# Stepwise mutation of a nanobody against an actinomycete lipoprotein

The starting design was a 112-residue nanobody (VHH), modelled with its CDR2 and the adjoining framework lying against a lipoprotein from Actinomycetes. The target sequence may represent a single domain of that protein.

Target: MAKILTHPAAAAALLAALAVSAPATASAAPADTSSAATSCYGGAVTVSYGDAVEFGPYTTTSRCADINLRMISGDAEFVWACVKFVRVGECNYWTKVGRSWKTIATDVKDGSKFTMPLGVDLEGASARVQIAF

Starting design: EVQLVESGGGLVQAGGSLRLSCVASGISSSSPLMAWYRQPPGNERDWVATILGYIAFYADSVKGRFTVSRDNAKNTLYLQMNSLEPEDTATYYCWDHENDIWGQGTLVTVSS

Predicted complex (target, then binder):
Amino acid sequence: MAKILTHPAAAAALLAALAVSAPATASAAPADTSSAATSCYGGAVTVSYGDAVEFGPYTTTSRCADINLRMISGDAEFVWACVKFVRVGECNYWTKVGRSWKTIATDVKDGSKFTMPLGVDLEGASARVQIAF
Amino acid sequence: EVQLVESGGGLVQAGGSLRLSCVASGISSSSPLMAWYRQPPGNERDWVATILGYIAFYADSVKGRFTVSRDNAKNTLYLQMNSLEPEDTATYYCWDHENDIWGQGTLVTVSS
């Protein structure tokens, strides 16, 4: 029956522990501030272009079916990124990414190790990005 | 209209070096994203290296052996290839990503 919900007893326990066996019916009030890394985008990592230009290595998870990227701040209009899986050692393809989430690799097995070359199209521009995997 | 012309290919012994050039002509002189690709005989085109502005990225198979650079005053992209191996035998193409323009290619043959 689709009515089965997790019912953690303590107020803190309502947040997480028993999601395995029952759905939650919690009212929206306390706002589950667990912007929890349980979702694909909720688990995103933030990095800044300029601290490095190739980021990782990272390992993909079951949280995301794909590898996704967005720019969250900076004076660059766009960033360019590719996914370089460690097993292959080659960029898949270069994707132009703005401030909306965009898929930069599809058909990704969970547990795949990769790095992400990252660049900007304007010399000297800054960018901060989120990577979800 | 923009054209890309590669040069510098040829026959070289394993362990040798070559420098490829890609000269852009026409109006596109400031494309920030340029790349080198190669197509081994009978195979698909493979990524070799990308330059974004002045920052270069490399395929693992060429990292440490190949160097990309550019001279924007001459509208020229370079690929310095050192410690060449027979597996580097391919036609090398430069690519202007922004304009989606490819050069005609220059053949590099590396003999044992």

All structures and outcomes below were predicted by a model, and none was checked by experiment. Residues are numbered sequentially along each chain, not by an antibody scheme.

In CDR2, the binder's T50 hydrogen-bonded to the target's W94, L52 packed against the target's W80 and G119, and F57 lay across the target's V53, W94 and P117. The binder's Y54 and I55 rested on the target's E123 and V53, respectively. From the other loops, the binder's L33 and H97 met the target's W80, and P32 met its D121.

Further along, the binder's W47 covered the target's E90 and C91, while Y58 and D60 engaged the target's K84, and D60 also its G89. Like charges lay close together at binder D46 and target E90, and at binder K63 and target K84.

Each step mutated the best design so far, called the reference, and was compared with it.

## 1. Y54S

With Y54S in CDR2, the design ranked far better than the starting one and became the reference. The tyrosine had packed against the target's E123, whereas the serine formed a hydrogen bond to it. An acidic loop residue is probably better served by a small, well-placed hydroxyl than by the bulk of an aromatic ring.

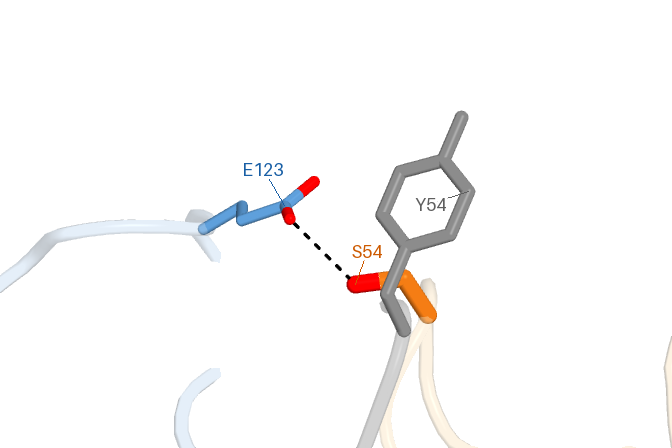
Y54S beside the target's E123, with the old side chain in gray, the new one in orange and target residues in blue. In every panel, a dashed line is a polar contact in that particular model; some don't hold up in repeat predictions, and the text doesn't count them.

## 2. T50I

The CDR2 mutation T50I made the design far less likely to bind, by the model, and was discarded. Threonine had both packed against the target's W94 and hydrogen-bonded to it; with isoleucine, the nanobody could not be placed with confidence. Isoleucine keeps the branched shape but is larger and has no hydroxyl, so the lost bond, crowding or both may have been responsible.

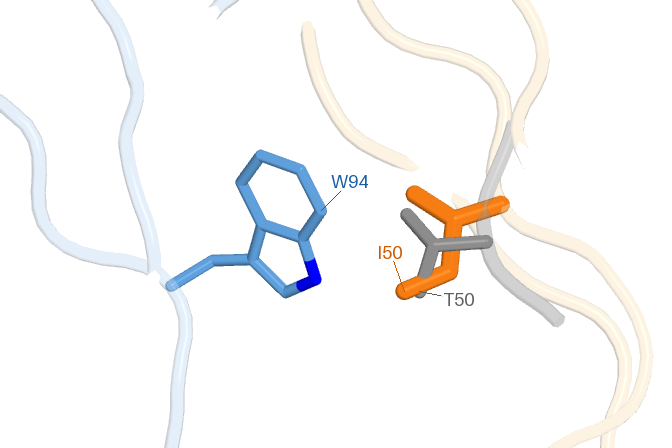
T50I and the target's W94.

## 3. G53R

G53R, also in CDR2, improved the ranking and was carried forward. Glycine had made no consistent contact, while arginine hydrogen-bonded to the backbone of the target's D121. This added hold on the target's acidic loop plausibly explains the gain, which came even though the binder's L33 lost a contact with the target's W94.

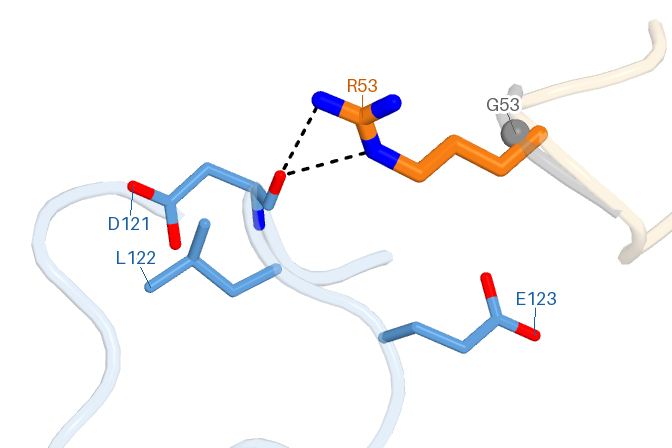
G53R with the target's D121, L122 and E123.

## 4. L52F

Introducing L52F in CDR2 gave a design that ranked worse, so leucine stayed. Phenylalanine retained the packing on the target's W80 and G119 and reached V120 as well, but elsewhere a salt bridge between the binder's K63 and the target's E54 disappeared. The ring may have been too bulky for the site, shifting the nanobody despite the extra contact.

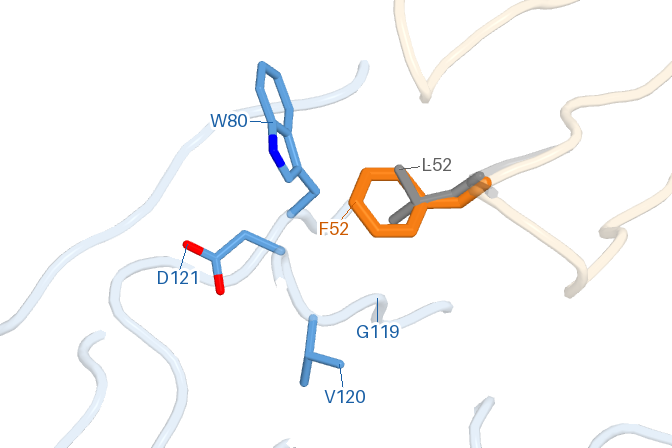
L52F with the target's W80, G119, V120 and D121.

## 5. L52G and E98K

The combination of L52G in CDR2 and E98K in CDR3 ranked far worse, and neither mutation was kept. The model no longer gave a reliable binding arrangement. Leucine had packed against the target's W80 and G119, whereas the glutamate had only grazed W80. Removal of the hydrophobic side chain is therefore the likelier cause, although the charge reversal was not tried separately.

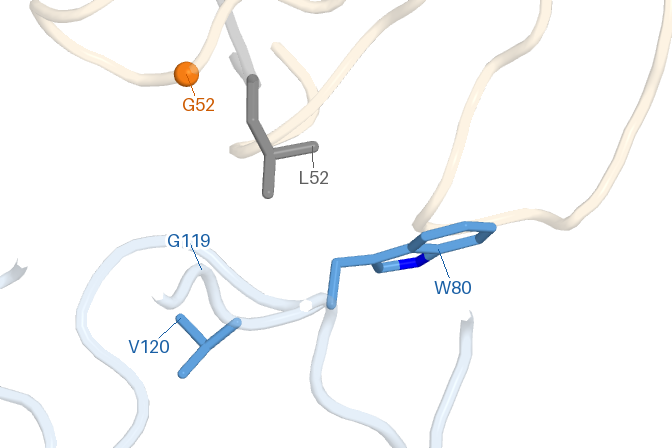
L52G with the target's W80, G119 and V120.

## 6. P32I

By the model, P32I in CDR1 made binding more likely, and this design became the reference. The proline by then had no persistent contact, whereas isoleucine packed against the target's W80. The binder's L33 and L52 also gained packing on the target's W94, suggesting that the hydrophobic cluster had settled more closely around both tryptophans.

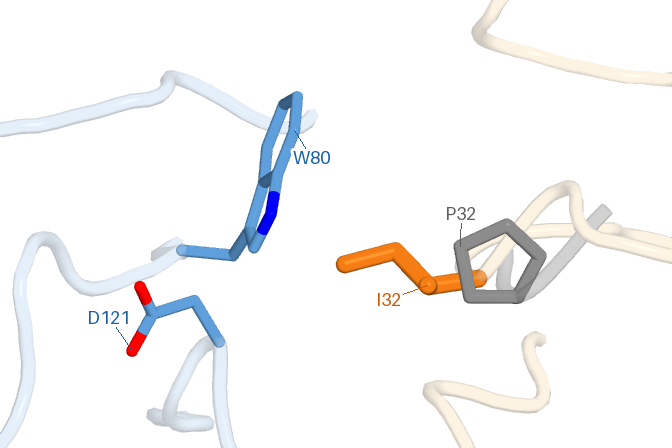
P32I with the target's W80 and D121.

## 7. R53K and I55Y

Together, the CDR2 mutations R53K and I55Y ranked worse and were set aside. Lysine preserved the hydrogen bond to the backbone of the target's D121 but lacked the packing on L122 and E123 that arginine made in this reference. Tyrosine packed against and hydrogen-bonded to the target's Y49, where isoleucine had only brushed the target's Y49 and V53. These new contacts did not yield a better design, and the decline cannot be assigned to either mutation alone.

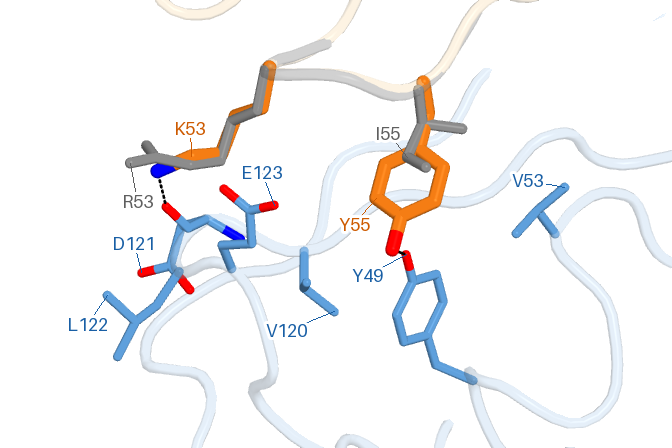
R53K and I55Y with the target's Y49, V53 and the V120 to E123 segment.

## 8. L52I and H97N

L52I in CDR2 with H97N in CDR3 ranked better, and both entered the reference. Isoleucine contacted the target's W80, W94 and G119 as leucine had, and asparagine took over from histidine against W80. The only addition was packing between the binder's I32 and the target's D121. A subtle improvement in fit is possible, but the contacts explain little and do not show which mutation helped.

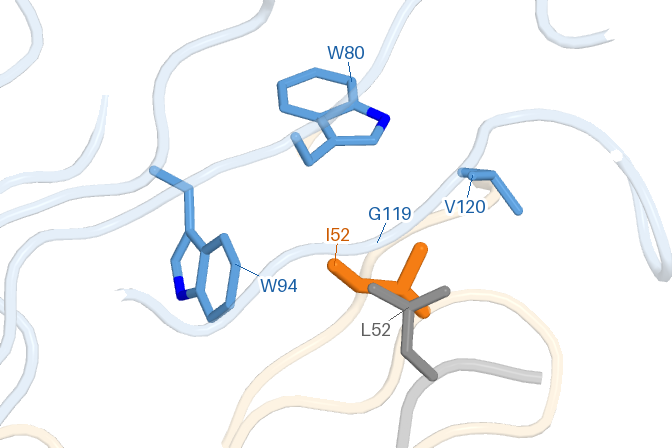
L52I with the target's W80, W94, G119 and V120.

## 9. R53N and D100K

R53N in CDR2 and D100K in CDR3 left the ranking about the same, and the reference stood. In place of arginine's hydrogen bond to the backbone of the target's D121, asparagine bonded to the backbone of V120 and packed against E123. The binder's S54 also gained a backbone hydrogen bond with the target's E123. One hold on the loop apparently substituted for another, while binder position 100 made no lasting contact with either charge.

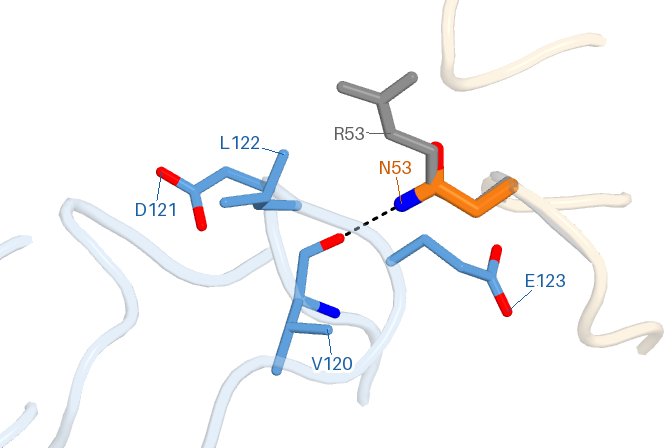
R53N with the target's V120, D121, L122 and E123.

## 10. F57I

F57I in CDR2 left the design far less likely to bind, by the model, and was rejected. Phenylalanine had spanned the target's V53, W94 and P117, but with isoleucine the position of the nanobody became uncertain. Hydrophobicity alone was evidently insufficient, perhaps because a branched side chain cannot offer the broad, flat face of a ring.

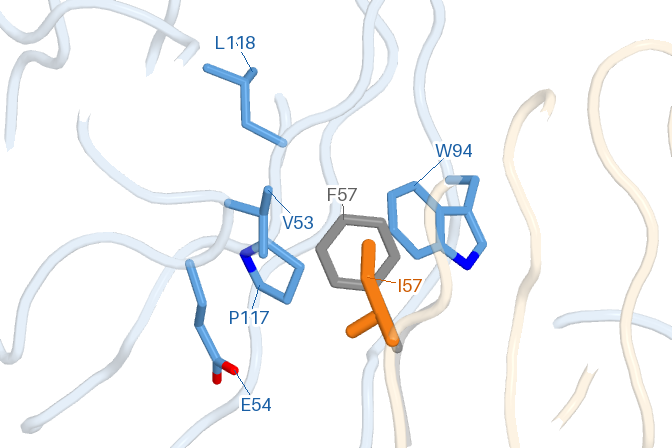
F57I with the target's V53, E54, W94, P117 and L118.

## 11. F57T

The design carrying F57T ranked far worse, and phenylalanine was retained. Of the ring's partners on the target, the smaller, more polar threonine kept P117 and lost V53 and W94. The binder's I52 also lost the target's G119. New packing of the binder's R53 against the target's L122 and E123 did not appear to compensate for the thinner hydrophobic contact.

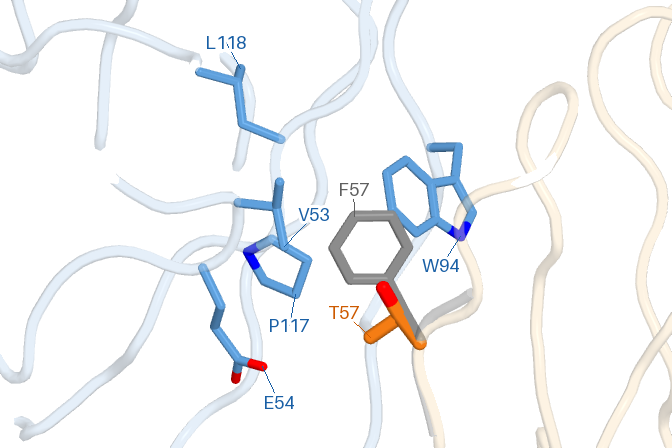
F57T with the target's V53, E54, W94, P117 and L118.

## 12. F57A

F57A ranked far worse than the reference and was dropped. Alanine still touched the target's W94 and P117 but not its V53. The binder's I32 and I52 lost the target's D121 and G119, respectively, although a salt bridge formed between binder K63 and target E54. Taken together, the replacements at position 57 suggest that the ring both filled this patch and steadied the neighbouring contacts.

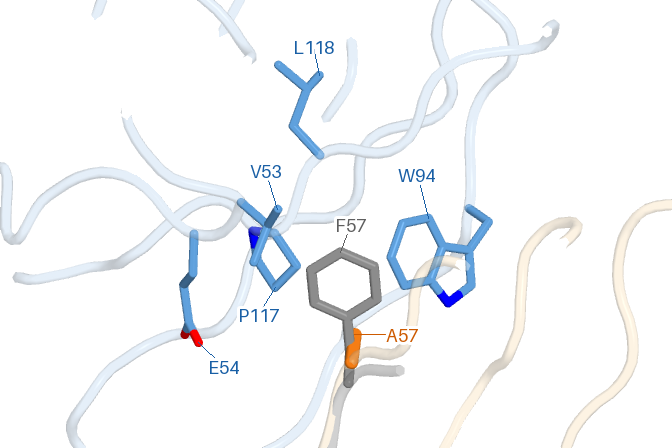
F57A with the target's V53, E54, W94, P117 and L118.

## 13. L33I and S54H

Pairing L33I in CDR1 with S54H in CDR2 lowered the ranking, so the reference was kept. Isoleucine packed against the target's W80 and W94 as leucine had, but histidine made only glancing contact with the target's E123, to which serine had been hydrogen-bonded. The binder's R53 gained packing on the target's L122 and E123. Loss of the serine bond would fit step 1, though L33I may also have contributed.

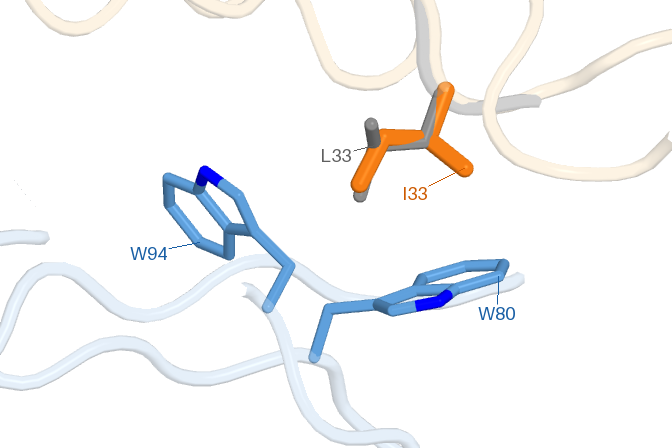
L33I with the target's W80 and W94.

## 14. R53N

On its own, R53N ranked about level with the reference and was not adopted. As in step 9, asparagine exchanged the backbone bond to the target's D121 for one to V120 and packed against E123, with which the binder's S54 gained a backbone hydrogen bond. The matching outcomes imply that D100K had mattered little and that position 53 did not need a positive charge.

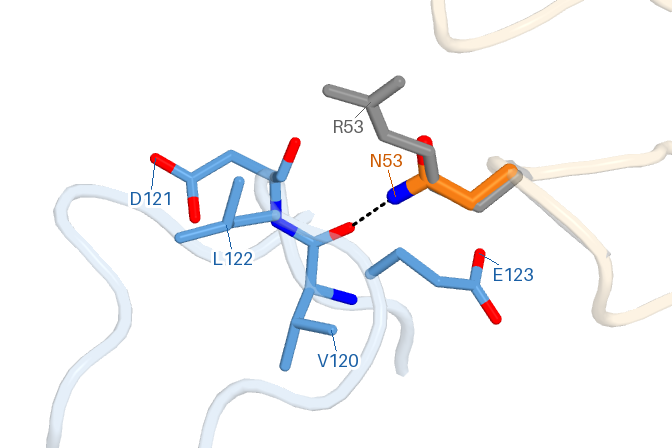
R53N with the target's V120, D121, L122 and E123.

## 15. I52L and W95G

With I52L in CDR2 and W95G in CDR3, the design was less likely to bind, by the model, and neither was kept. Leucine met the target's W80, W94 and G119 just as isoleucine had, and binder position 95 had no steady contact before or after. The binder's S54 lost its hydrogen bond to the target's E123, while R53 gained a salt bridge to that residue and packing on it and L122. Removing the tryptophan may have loosened the nanobody's own loops, but the return to leucine could equally have mattered.

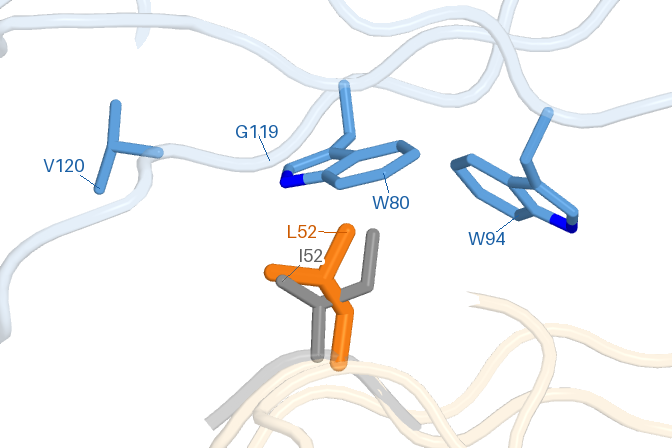
I52L with the target's W80, W94, G119 and V120.

## 16. R53H

R53H made no appreciable difference to the ranking, and arginine remained. Histidine kept the hydrogen bond to the backbone of the target's D121, added others to the backbone of V120 and E123, and packed against L122 and E123. Meanwhile, the binder's I32 lost its contact with the target's D121. The richer bonding brought no net gain, perhaps because arginine already held the loop adequately.

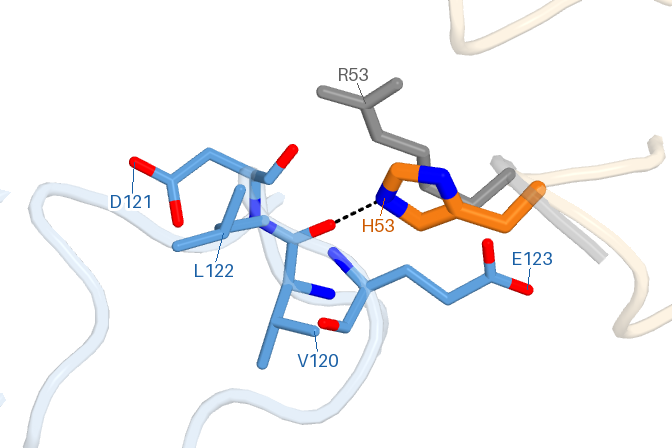
R53H with the target's V120, D121, L122 and E123.

## The final design and the target's preferences

The best design was the reference established in step 8, carrying P32I, L52I, G53R, Y54S and H97N. It ranked far better than the starting design, and its interface was predicted with confidence.

Final design: EVQLVESGGGLVQAGGSLRLSCVASGISSSSILMAWYRQPPGNERDWVATIIRSIAFYADSVKGRFTVSRDNAKNTLYLQMNSLEPEDTATYYCWDNENDIWGQGTLVTVSS

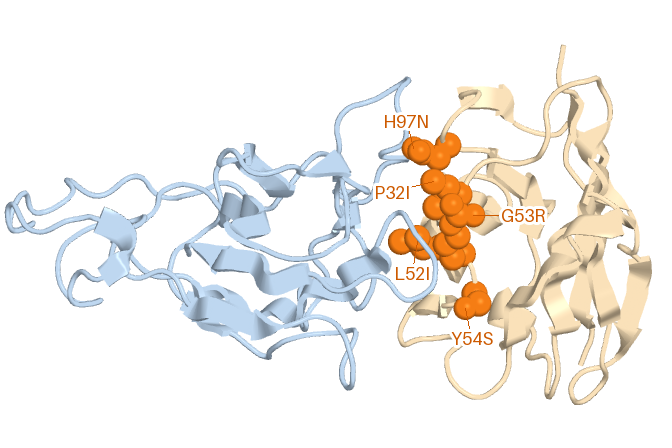
The whole final complex, with the target in pale blue, the binder in pale orange and the side chains that differ from the start as orange spheres.

The predictions favored a closely fitted hydrophobic surface over the target's W80, W94, V53 and P117. On the binder, this meant phenylalanine at 57, threonine with its hydrogen bond at 50, and a medium-sized aliphatic residue at 52. Isoleucine was preferred to proline at 32, with L33 and N97 also lying against the target's W80, although I52 and N97 were favored only as a pair. The binder's W47, Y58 and D60 held the target's K84 to C91 region in both the starting and final models, but were never varied.

At the target's V120 to E123 loop, the predictions favored polar partners. Serine at binder position 54 supplied a hydrogen bond to the target's E123, and position 53 suited a side chain able to bond to the loop's backbone, with arginine, asparagine and histidine serving about equally.

The changes to avoid, by the model, were a smaller non-aromatic residue at binder position 57, isoleucine at 50, phenylalanine and probably glycine at 52, and tyrosine and possibly histidine at 54. Added contacts at the edge of the site did not make up for disturbing these positions.